# Mutating a minibinder against PurS

The starting design is a 77-residue minibinder that rests its second and third helices against bacterial PurS, a subunit of phosphoribosylformylglycinamidine synthase.

Starting binder: SNMTFKEAAELVVELLRKKYPDEIDEEELRQMRRSGEEIAEKAKDEEEFEQNLLQMFAPLYGAAPKIIEKVMELVRQ

Target: MKARVLIRPKQGILDPQGKAVERALPALGFAGVSHVRVGRMVELEAEDGADLEGLCEKLLANPLVEDYEIETVPGTSSEGASATDPSSARIRPGVPGSEAG

This is the structural model for those sequences.
């Protein structure tokens, strides 16, 4: 199973990294940029049933001041849709005698 | 008189606001107060409380380590 974890400062929380970026903008010549928020994304693979919420709470995020979102990507579990026929999409332009019929 | 985490966080934010009156606008102050509230509510002990205040405020406010140290003396008294 593949998972993606998005970690952001909680809504309404001061984001020191975002604020530091905002403070640097005038010296770099940028105007009209505000409310910068800096998060992180962690991609991982895990066995089914792994405690991803526990991993986030204990290691990946600081639950006092951050929120996280866990997205699971079905990497190999496509039980209902994947077994139709992998060879039926074959297309060969200009080869008349190769019809499978 | 033991100061609660909530009271301590509020005091830290107010002292920082007074120290940096021209740098902290109303939106930043609101975010600082909200941050202090979340840290105070969720910290398990004094160490986690102090460390999270430092991590939140020290990067932006040079006076924060000393202010937090003084306020933590009130928490422990």
């Amino acid at each position: 199973m593949k998972a993606r974890v998005l970690i952001r400062p909680k809504q309404g929380i001061l984001d020191p990294q975002g604020k530091a970026v905002e403070r640097a903008l005038p010296a770099l010549g940028f105007a009209g940029v505000s409310h910068v928020r800096v998060g992180r994304m962690v991609e991982l693979e895990a066995e089914d049933g792994a405690d991803l919420e526990g991993l986030c709470e204990k290691l990946l995020a600081n639950p006092l001041v951050e929120d996280y979102e866990i997205e699971t990507v079905p990497g190999t579990s496509s039980e209902g849709a994947s077994a139709t026929d992998p060879s039926s999409a074959r297309i060969r332009p200009g080869v008349p005698g190769s019809e499978a019929g | 008189s033991n100061m609660t985490f909530k009271e301590a966080a509020e005091l830290v934010v107010e002292l920082l606001r007074k120290k940096y009156p021209d740098e902290i606008d109303e939106e930043e102050l609101r975010q600082m107060r909200r941050s202090g509230e979340e840290i105070a509510e969720k910290a398990k002990d004094e160490e986690e409380f102090e460390q999270n205040l430092l991590q939140m405020f020290a990067p932006l406010y040079g006076a924060a380590p000393k202010i937090i140290e003084k306020v933590m003396e009130l928490v422990r008294q």

Binder helix 2 runs along the target loop carrying G12, I13 and L14. Helix 3 meets the same loop, a second target loop carrying N62, L64 and V65, and the target's helical residues P16, K19 and R23. All structures and binding effects here are computed predictions, not experimental measurements.

Each design is compared with the parent, meaning the best design so far. Residues belong to the binder unless marked as the target's.

## Design 1: E28Q, E38M, Y61F

In helix 2, E28 lies against target K19 and forms a salt bridge with target R23, while E38 touches target I13. Loop residue Y61 grazes target L14 and R23. In which direction do these mutations shift affinity?

Result: Downward; affinity likely drops. Q28 and M38 keep the packing, and M32 gains contact with target L14, but the salt bridge is gone and F61 grazes only target R23. Losing the charge pair is a plausible cause.

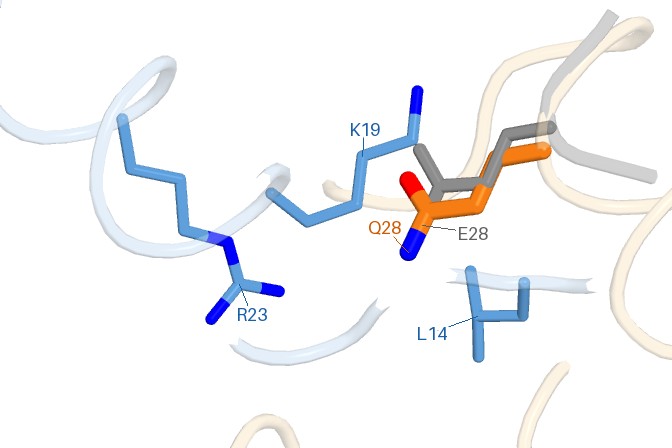
E28Q beside target L14, K19 and R23, with the old side chain gray, the new one orange and target residues blue. Throughout, dashed lines are the polar contacts of just the one model drawn; the text counts only contacts that most of the models share.

## Design 2: E28F, A43G

E28 pairs with target R23, and loop residue A43 brushes target L64. What are phenylalanine and glycine here likely to do to binding?

Result: Likely diminish it greatly. No reliable binding pose emerges. Phenylalanine cannot supply a negative charge for target K19 and R23, and glycine may loosen the binder's loop.

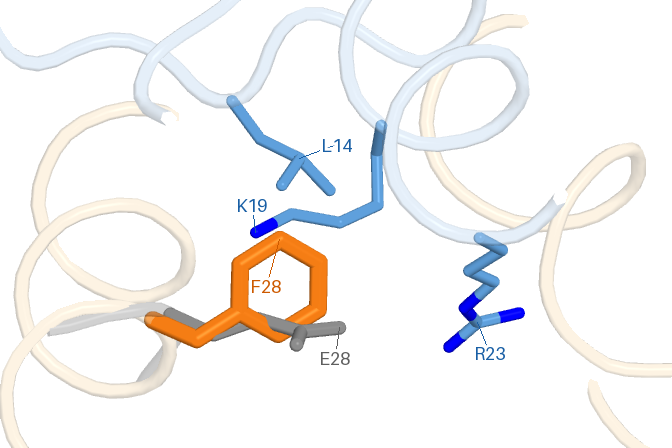
E28F, overlaid on the parent's pose, with target L14, K19 and R23.

## Design 3: E23R, E27Q, K42R

Loop residue E23 grazes target R23. In helix 2, E27 hydrogen-bonds to target H35, and K42 rests on target L64 near target K10. Is complex formation favoured or disfavoured by these mutations?

Result: Disfavoured, in the prediction. Q27 and R42 preserve the old contacts, and E38 gains a salt bridge to target K10. However, the binder's new R23 sits near the target's R23, and their repulsion may outweigh that gain.

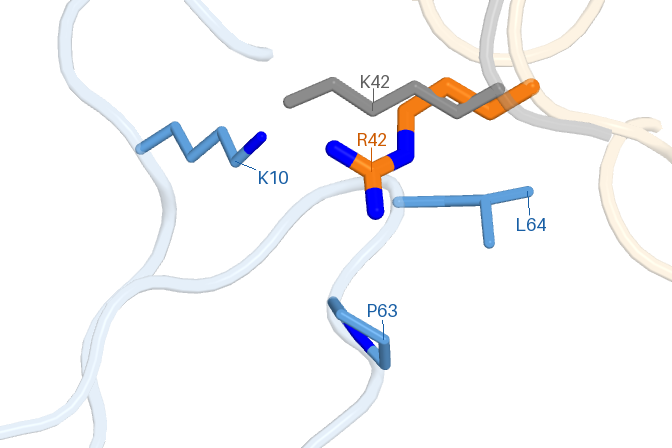
K42R with target K10, P63 and L64.

## Design 4: E23S, I39W, L60I

E23 is peripheral, whereas I39 in helix 2 contacts target V65. L60 in helix 3 touches target L14, P16, K19 and R23, and its backbone hydrogen-bonds to that arginine. Which way does affinity move?

Result: Downward; affinity likely drops sharply. The binder cannot be placed with confidence. Tryptophan may be too bulky at 39, or isoleucine's branching may suit position 60 poorly.

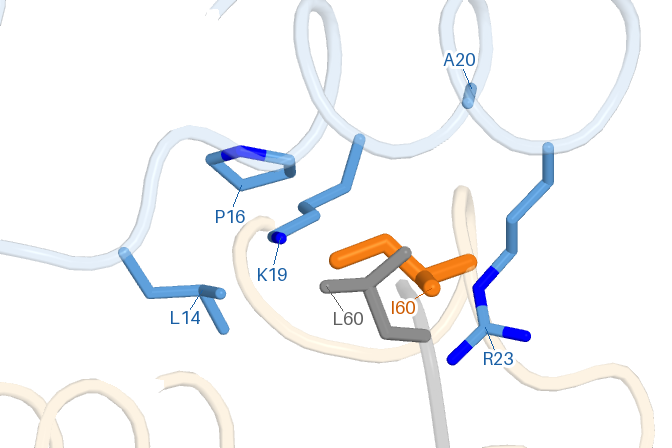
L60I with target L14, P16, K19, A20 and R23.

## Design 5: R30Y, E38K

R30 in helix 2 has no consistent target contact, and E38 lies against target I13. What are these mutations likely to do to binding?

Result: Likely diminish it. Y30 only brushes target G12, and K38 still touches target I13. The contacts show no clear cause, though a positive charge may be unwelcome near target K10.

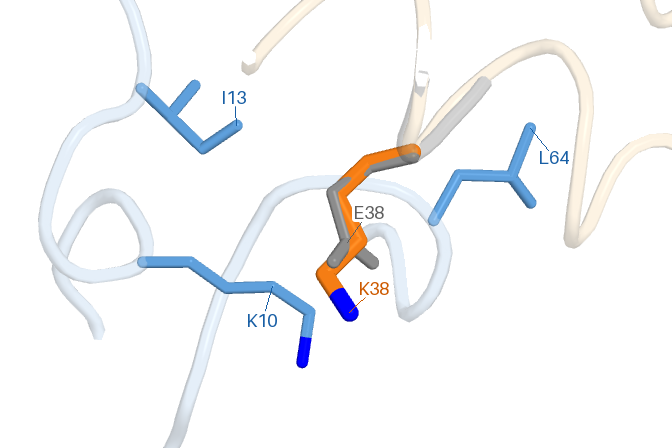
E38K with target K10, I13 and L64.

## Design 6: E28M, L60S

E28 and L60 both engage target K19 and R23, and L60 also covers target L14 and P16. Do the mutations favour or disfavour complex formation?

Result: Strongly disfavoured, by prediction, with no dependable pose. Methionine removes the acidic partner of target R23, while serine puts a polar group with weak helix preference beside a hydrophobic patch. Either could contribute.

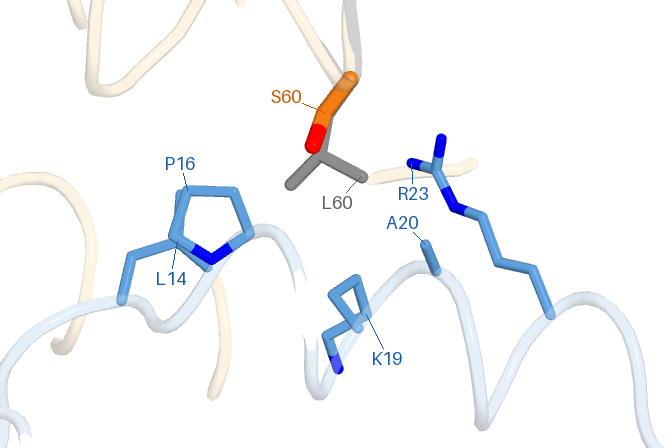
L60S, overlaid on the parent's pose, with target L14, P16, K19, A20 and R23.

## Design 7: E28D, M56V

E28 bridges to target R23, and M56 in helix 3 spans target I13, L14, P16 and V65. In which direction does shortening both side chains shift affinity?

Result: Downward; affinity likely falls steeply. D28 pairs with target K19 instead, and V56 reaches only target L14. Short, branched valine probably cannot fill the hydrophobic space that flexible methionine occupies, although the altered salt bridge may also matter.

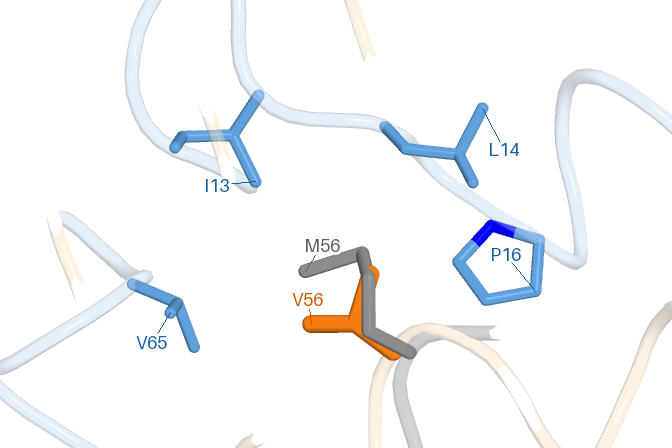
M56V with target I13, L14, P16 and V65.

## Design 8: M32Q, E48G

M32 in helix 2 lightly touches target L14, and E48 in helix 3 leans on target L64. What is this pair likely to do to binding?

Result: Likely diminish it severely. The modelled placement is too uncertain to read contacts from. Glycine removes a packing side chain and may destabilise helix 3, while glutamine adds polarity near a target leucine.

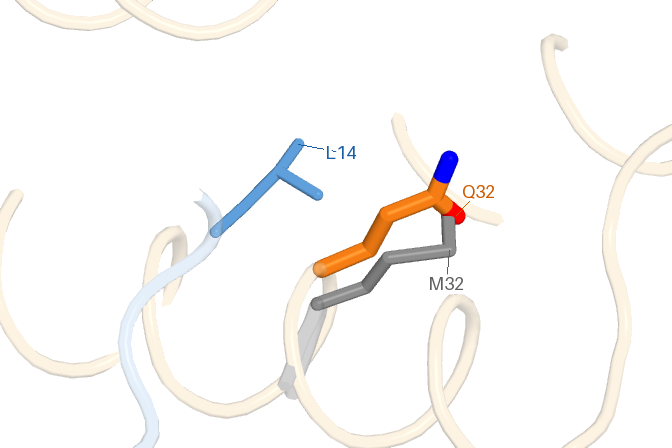
M32Q with target L14.

## Design 9: E23K, P59S

E23 makes glancing contact with target R23, and P59 in helix 3 sits against target P16. Is complex formation favoured or disfavoured?

Result: Neither; predicted formation is about the same, and the parent stays. K23 has no lasting contact, and S59 only brushes target P16. The proline's packing therefore seems dispensable in this setting.

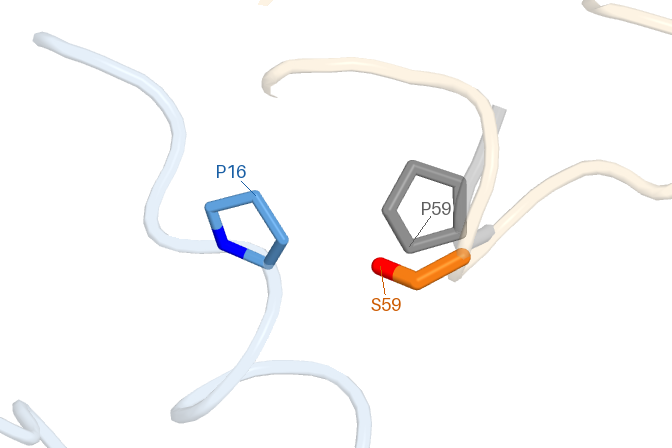
P59S with target P16.

## Design 10: E23D, E38L

E23 grazes target R23, while E38 holds a charged side chain against hydrophobic target I13. Which way do these mutations shift affinity?

Result: Upward; affinity likely rises, and this design becomes the parent. D23 makes no steady contact, and L38 lies against target K10. Q31 gains a backbone-to-backbone hydrogen bond with target L14, and R34 reaches target I13. Leucine may help helix 2 settle against the loop. Methionine here belonged to a losing design, so shape or the accompanying mutations probably matter too.

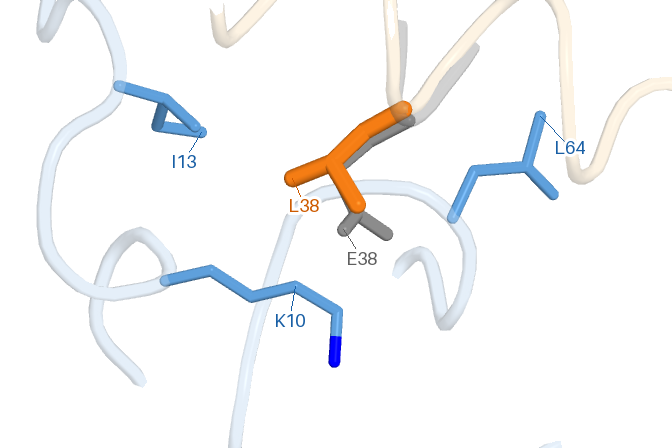
E38L with target K10, I13 and L64.

## Design 11: E28T, E48D, F57L

E28 engages target K19 and R23. In helix 3, E48 touches target L64 and F57 touches target L14. What are these smaller side chains likely to do to binding?

Result: Likely diminish it greatly. No trustworthy pose is found. Threonine cannot form the salt bridge, and the other mutations may thin the packing on both target loops.

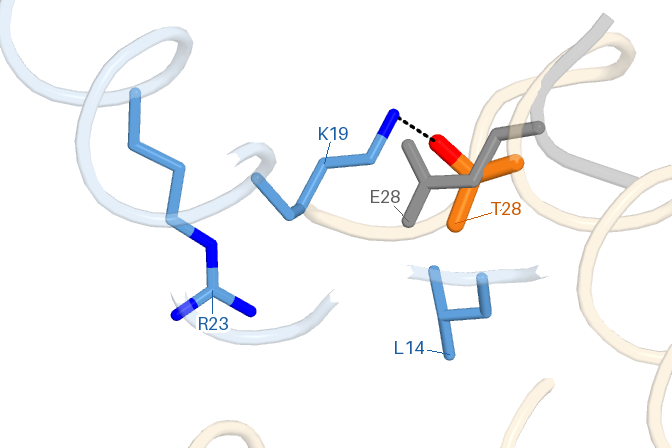
E28T with target L14, K19 and R23.

## Design 12: R30S, I39L, E48S

In the parent, R30 brushes target G12, I39 contacts target V65, and E48 contacts target L64. Do these mutations favour or disfavour the complex?

Result: Strongly disfavoured, as computed. S30 still brushes target G12, and L39 touches target L64 and V65. However, S48 disengages, and N52 loses both its hydrogen bond to target N62 and its contact with target L64. Helix 3 appears to lose its hold on this loop.

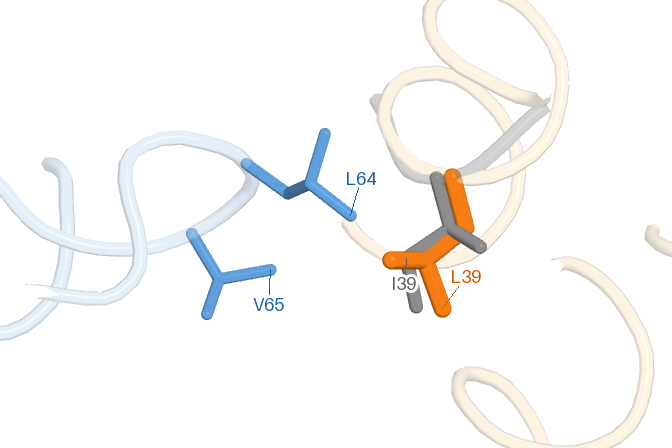
I39L with target L64 and V65.

## Design 13: Q55W, L60A

In helix 3, Q55 skims target P16 and N62, while L60 covers target L14, P16, K19 and R23. In which direction does affinity shift?

Result: Upward; affinity likely rises, and both mutations join the parent. W55 lies against target P16, V65 and E66, and M56 picks up target I13. A60 retains contact with target K19 and the backbone bond to target R23. E28 switches its salt bridge to target K19 as D23 pairs with target R23.

Q31 loses its backbone bond, and R34 its contact with target G12. The broad tryptophan ring plausibly more than compensates, with helix-friendly alanine allowing the rearrangement, but neither is tested alone.

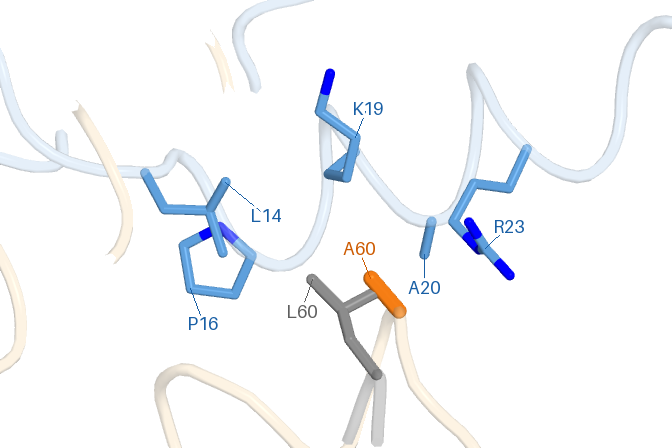
L60A with target L14, P16, K19, A20 and R23.

## Design 14: P59E, Y61E

P59 rests on target P16, and Y61 now lies against target L14 and R23. What are two glutamates likely to do to binding?

Result: Likely diminish it substantially. E59 touches target P16 and Q17, and both E61 and E28 form salt bridges with target R23, but A60 loses its backbone bond to that residue. The added charge pairs apparently cannot replace this bond and the tyrosine's packing.

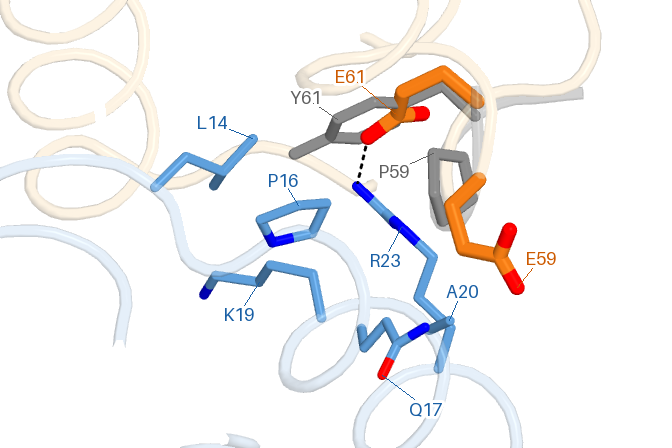
P59E and Y61E with target L14, P16, Q17, K19, A20 and R23.

## Design 15: E27K, N52D

E27 hydrogen-bonds to target H35, and N52 in helix 3 to target N62. Is complex formation favoured or disfavoured by these changes in charge?

Result: Heavily disfavoured, in the model. K27 keeps its bond, but D52 merely grazes target N62 and L64, and M56 loses target I13. Aspartate lacks asparagine's hydrogen-bond donor, which may explain the broken link, though the charge reversal at 27 could also contribute.

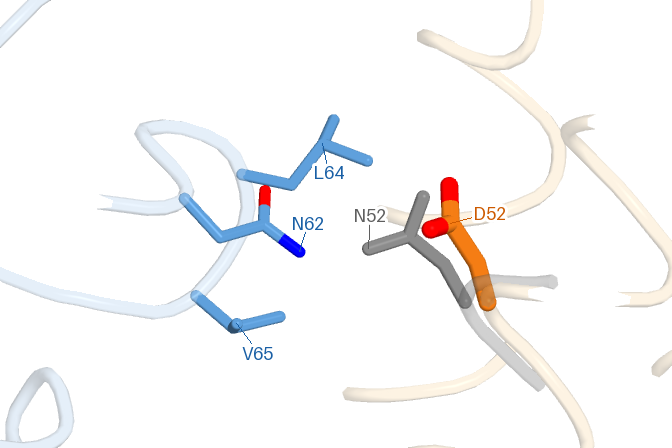
N52D with target N62, L64 and V65.

## Design 16: E27K, R34Q, E48Y

E27 bonds to target H35, R34 in helix 2 lies along target I13, and E48 meets target L64. Which way does affinity move?

Result: Downward; affinity likely drops a long way. K27 and Y48 keep their partners, while Q34 only skims target G12 and I13. Reduced packing may contribute, and E27K again accompanies a large predicted loss, but the contacts do not fully explain its size.

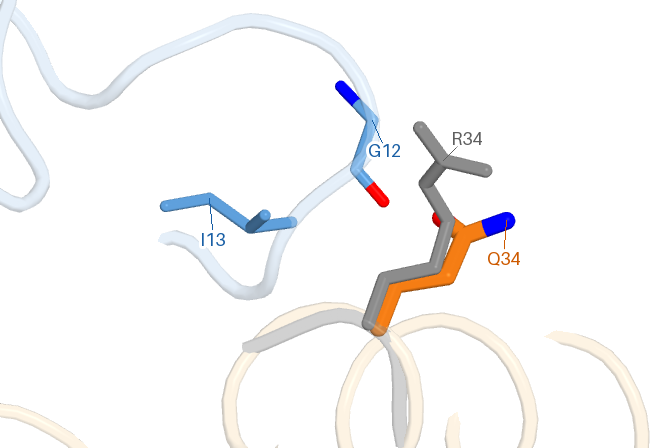
R34Q with target G12 and I13.

## Design 17: R34A, P59D

R34 contacts target I13, and P59 contacts target P16. What are alanine and aspartate here likely to do to binding?

Result: Likely diminish it. A34 hardly reaches target G12 and I13, and D59 only brushes target P16, Q17 and A20. Since serine loosens the contact at 59 without evident cost in design 9, the likelier causes are the missing arginine or aspartate's charge.

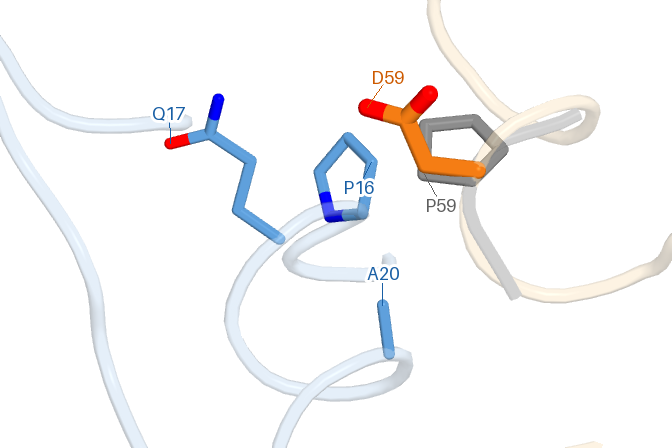
P59D with target P16, Q17 and A20.

## Design 18: E27L, E28W, P59L

E27 bonds to target H35, E28 pairs with target K19, and P59 sits on target P16. Do hydrophobic replacements favour or disfavour the complex?

Result: Strongly disfavoured, by prediction. W28 touches target L14 and K19, and L59 touches target Q17 and A20. The hydrogen bond at 27 and salt bridge at 28 vanish, although D23 now pairs with target K19. Q31 and Y61 both lose target L14, suggesting that the added bulk displaces useful contacts.

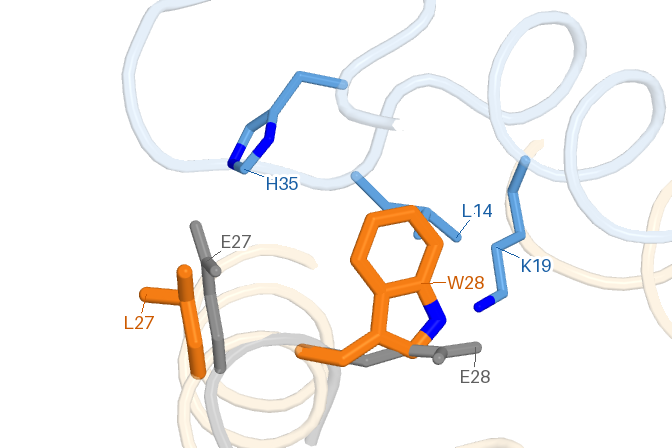
E28W and E27L with target L14, K19 and H35.

## Design 19: K19E, P21A, Q31L

The binder's K19, in helix 1, and loop residue P21 have no regular target contact. Q31 in helix 2 lies against target I13 and L14. In which direction do these mutations shift affinity?

Result: Upward; affinity likely rises, and all three are kept. L31 covers target G12, I13 and L14, and A60 gains target A20, while E19 and A21 stay out of the interface. Leucine's match to the hydrophobic loop is the most direct explanation, though indirect effects of the other two remain possible.

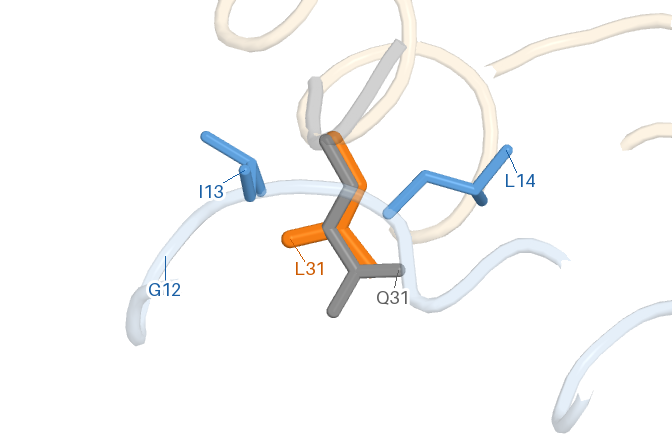
Q31L with target G12, I13 and L14.

## The final design

Design 19 is the best overall, carrying K19E, P21A, E23D, Q31L, E38L, Q55W and L60A. Its predicted binding is far better than the starting design's, and its interface is modelled with confidence.

Final binder: SNMTFKEAAELVVELLRKEYADDIDEEELRLMRRSGELIAEKAKDEEEFEQNLLWMFAPAYGAAPKIIEKVMELVRQ

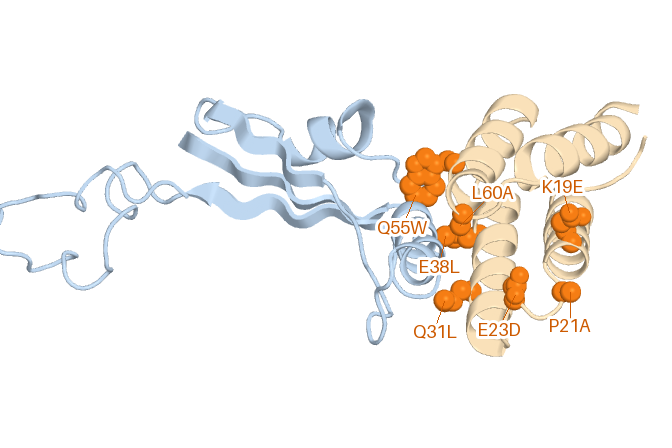
The whole final complex, with the target pale blue, the binder pale orange and side chains that differ from the start as orange spheres.

## What this target wants from a binder

The predictions favour hydrophobic cover over target I13, L14, P16 and V65. Helix 2 supplies it through L31, M32, L38 and I39, and helix 3 through aromatic W55 and F57, long, flexible M56, and P59. Alongside W55, a small alanine suffices at 60.

Around that centre, they favour specific polar partners: glutamate at 28 for target K19 and R23, glutamate at 27 for target H35, and asparagine at 52 for target N62. S35 bonds to the backbone of target L14, and the backbone of A60 bonds to target R23. K42 and E48 rest on target L64, and Y61 on target R23.

Because the mutations come in groups, single-position lessons are inferences. Still, every design replacing E27, E28 or E48 is predicted to bind less well. The predictions also argue against shortening M56 or R34, placing positive charge close to target K10 or R23, and introducing acids at 52, 59 or 61. They favour extra hydrophobic surface where it meets the target's nonpolar patch and leaves these polar partners in place.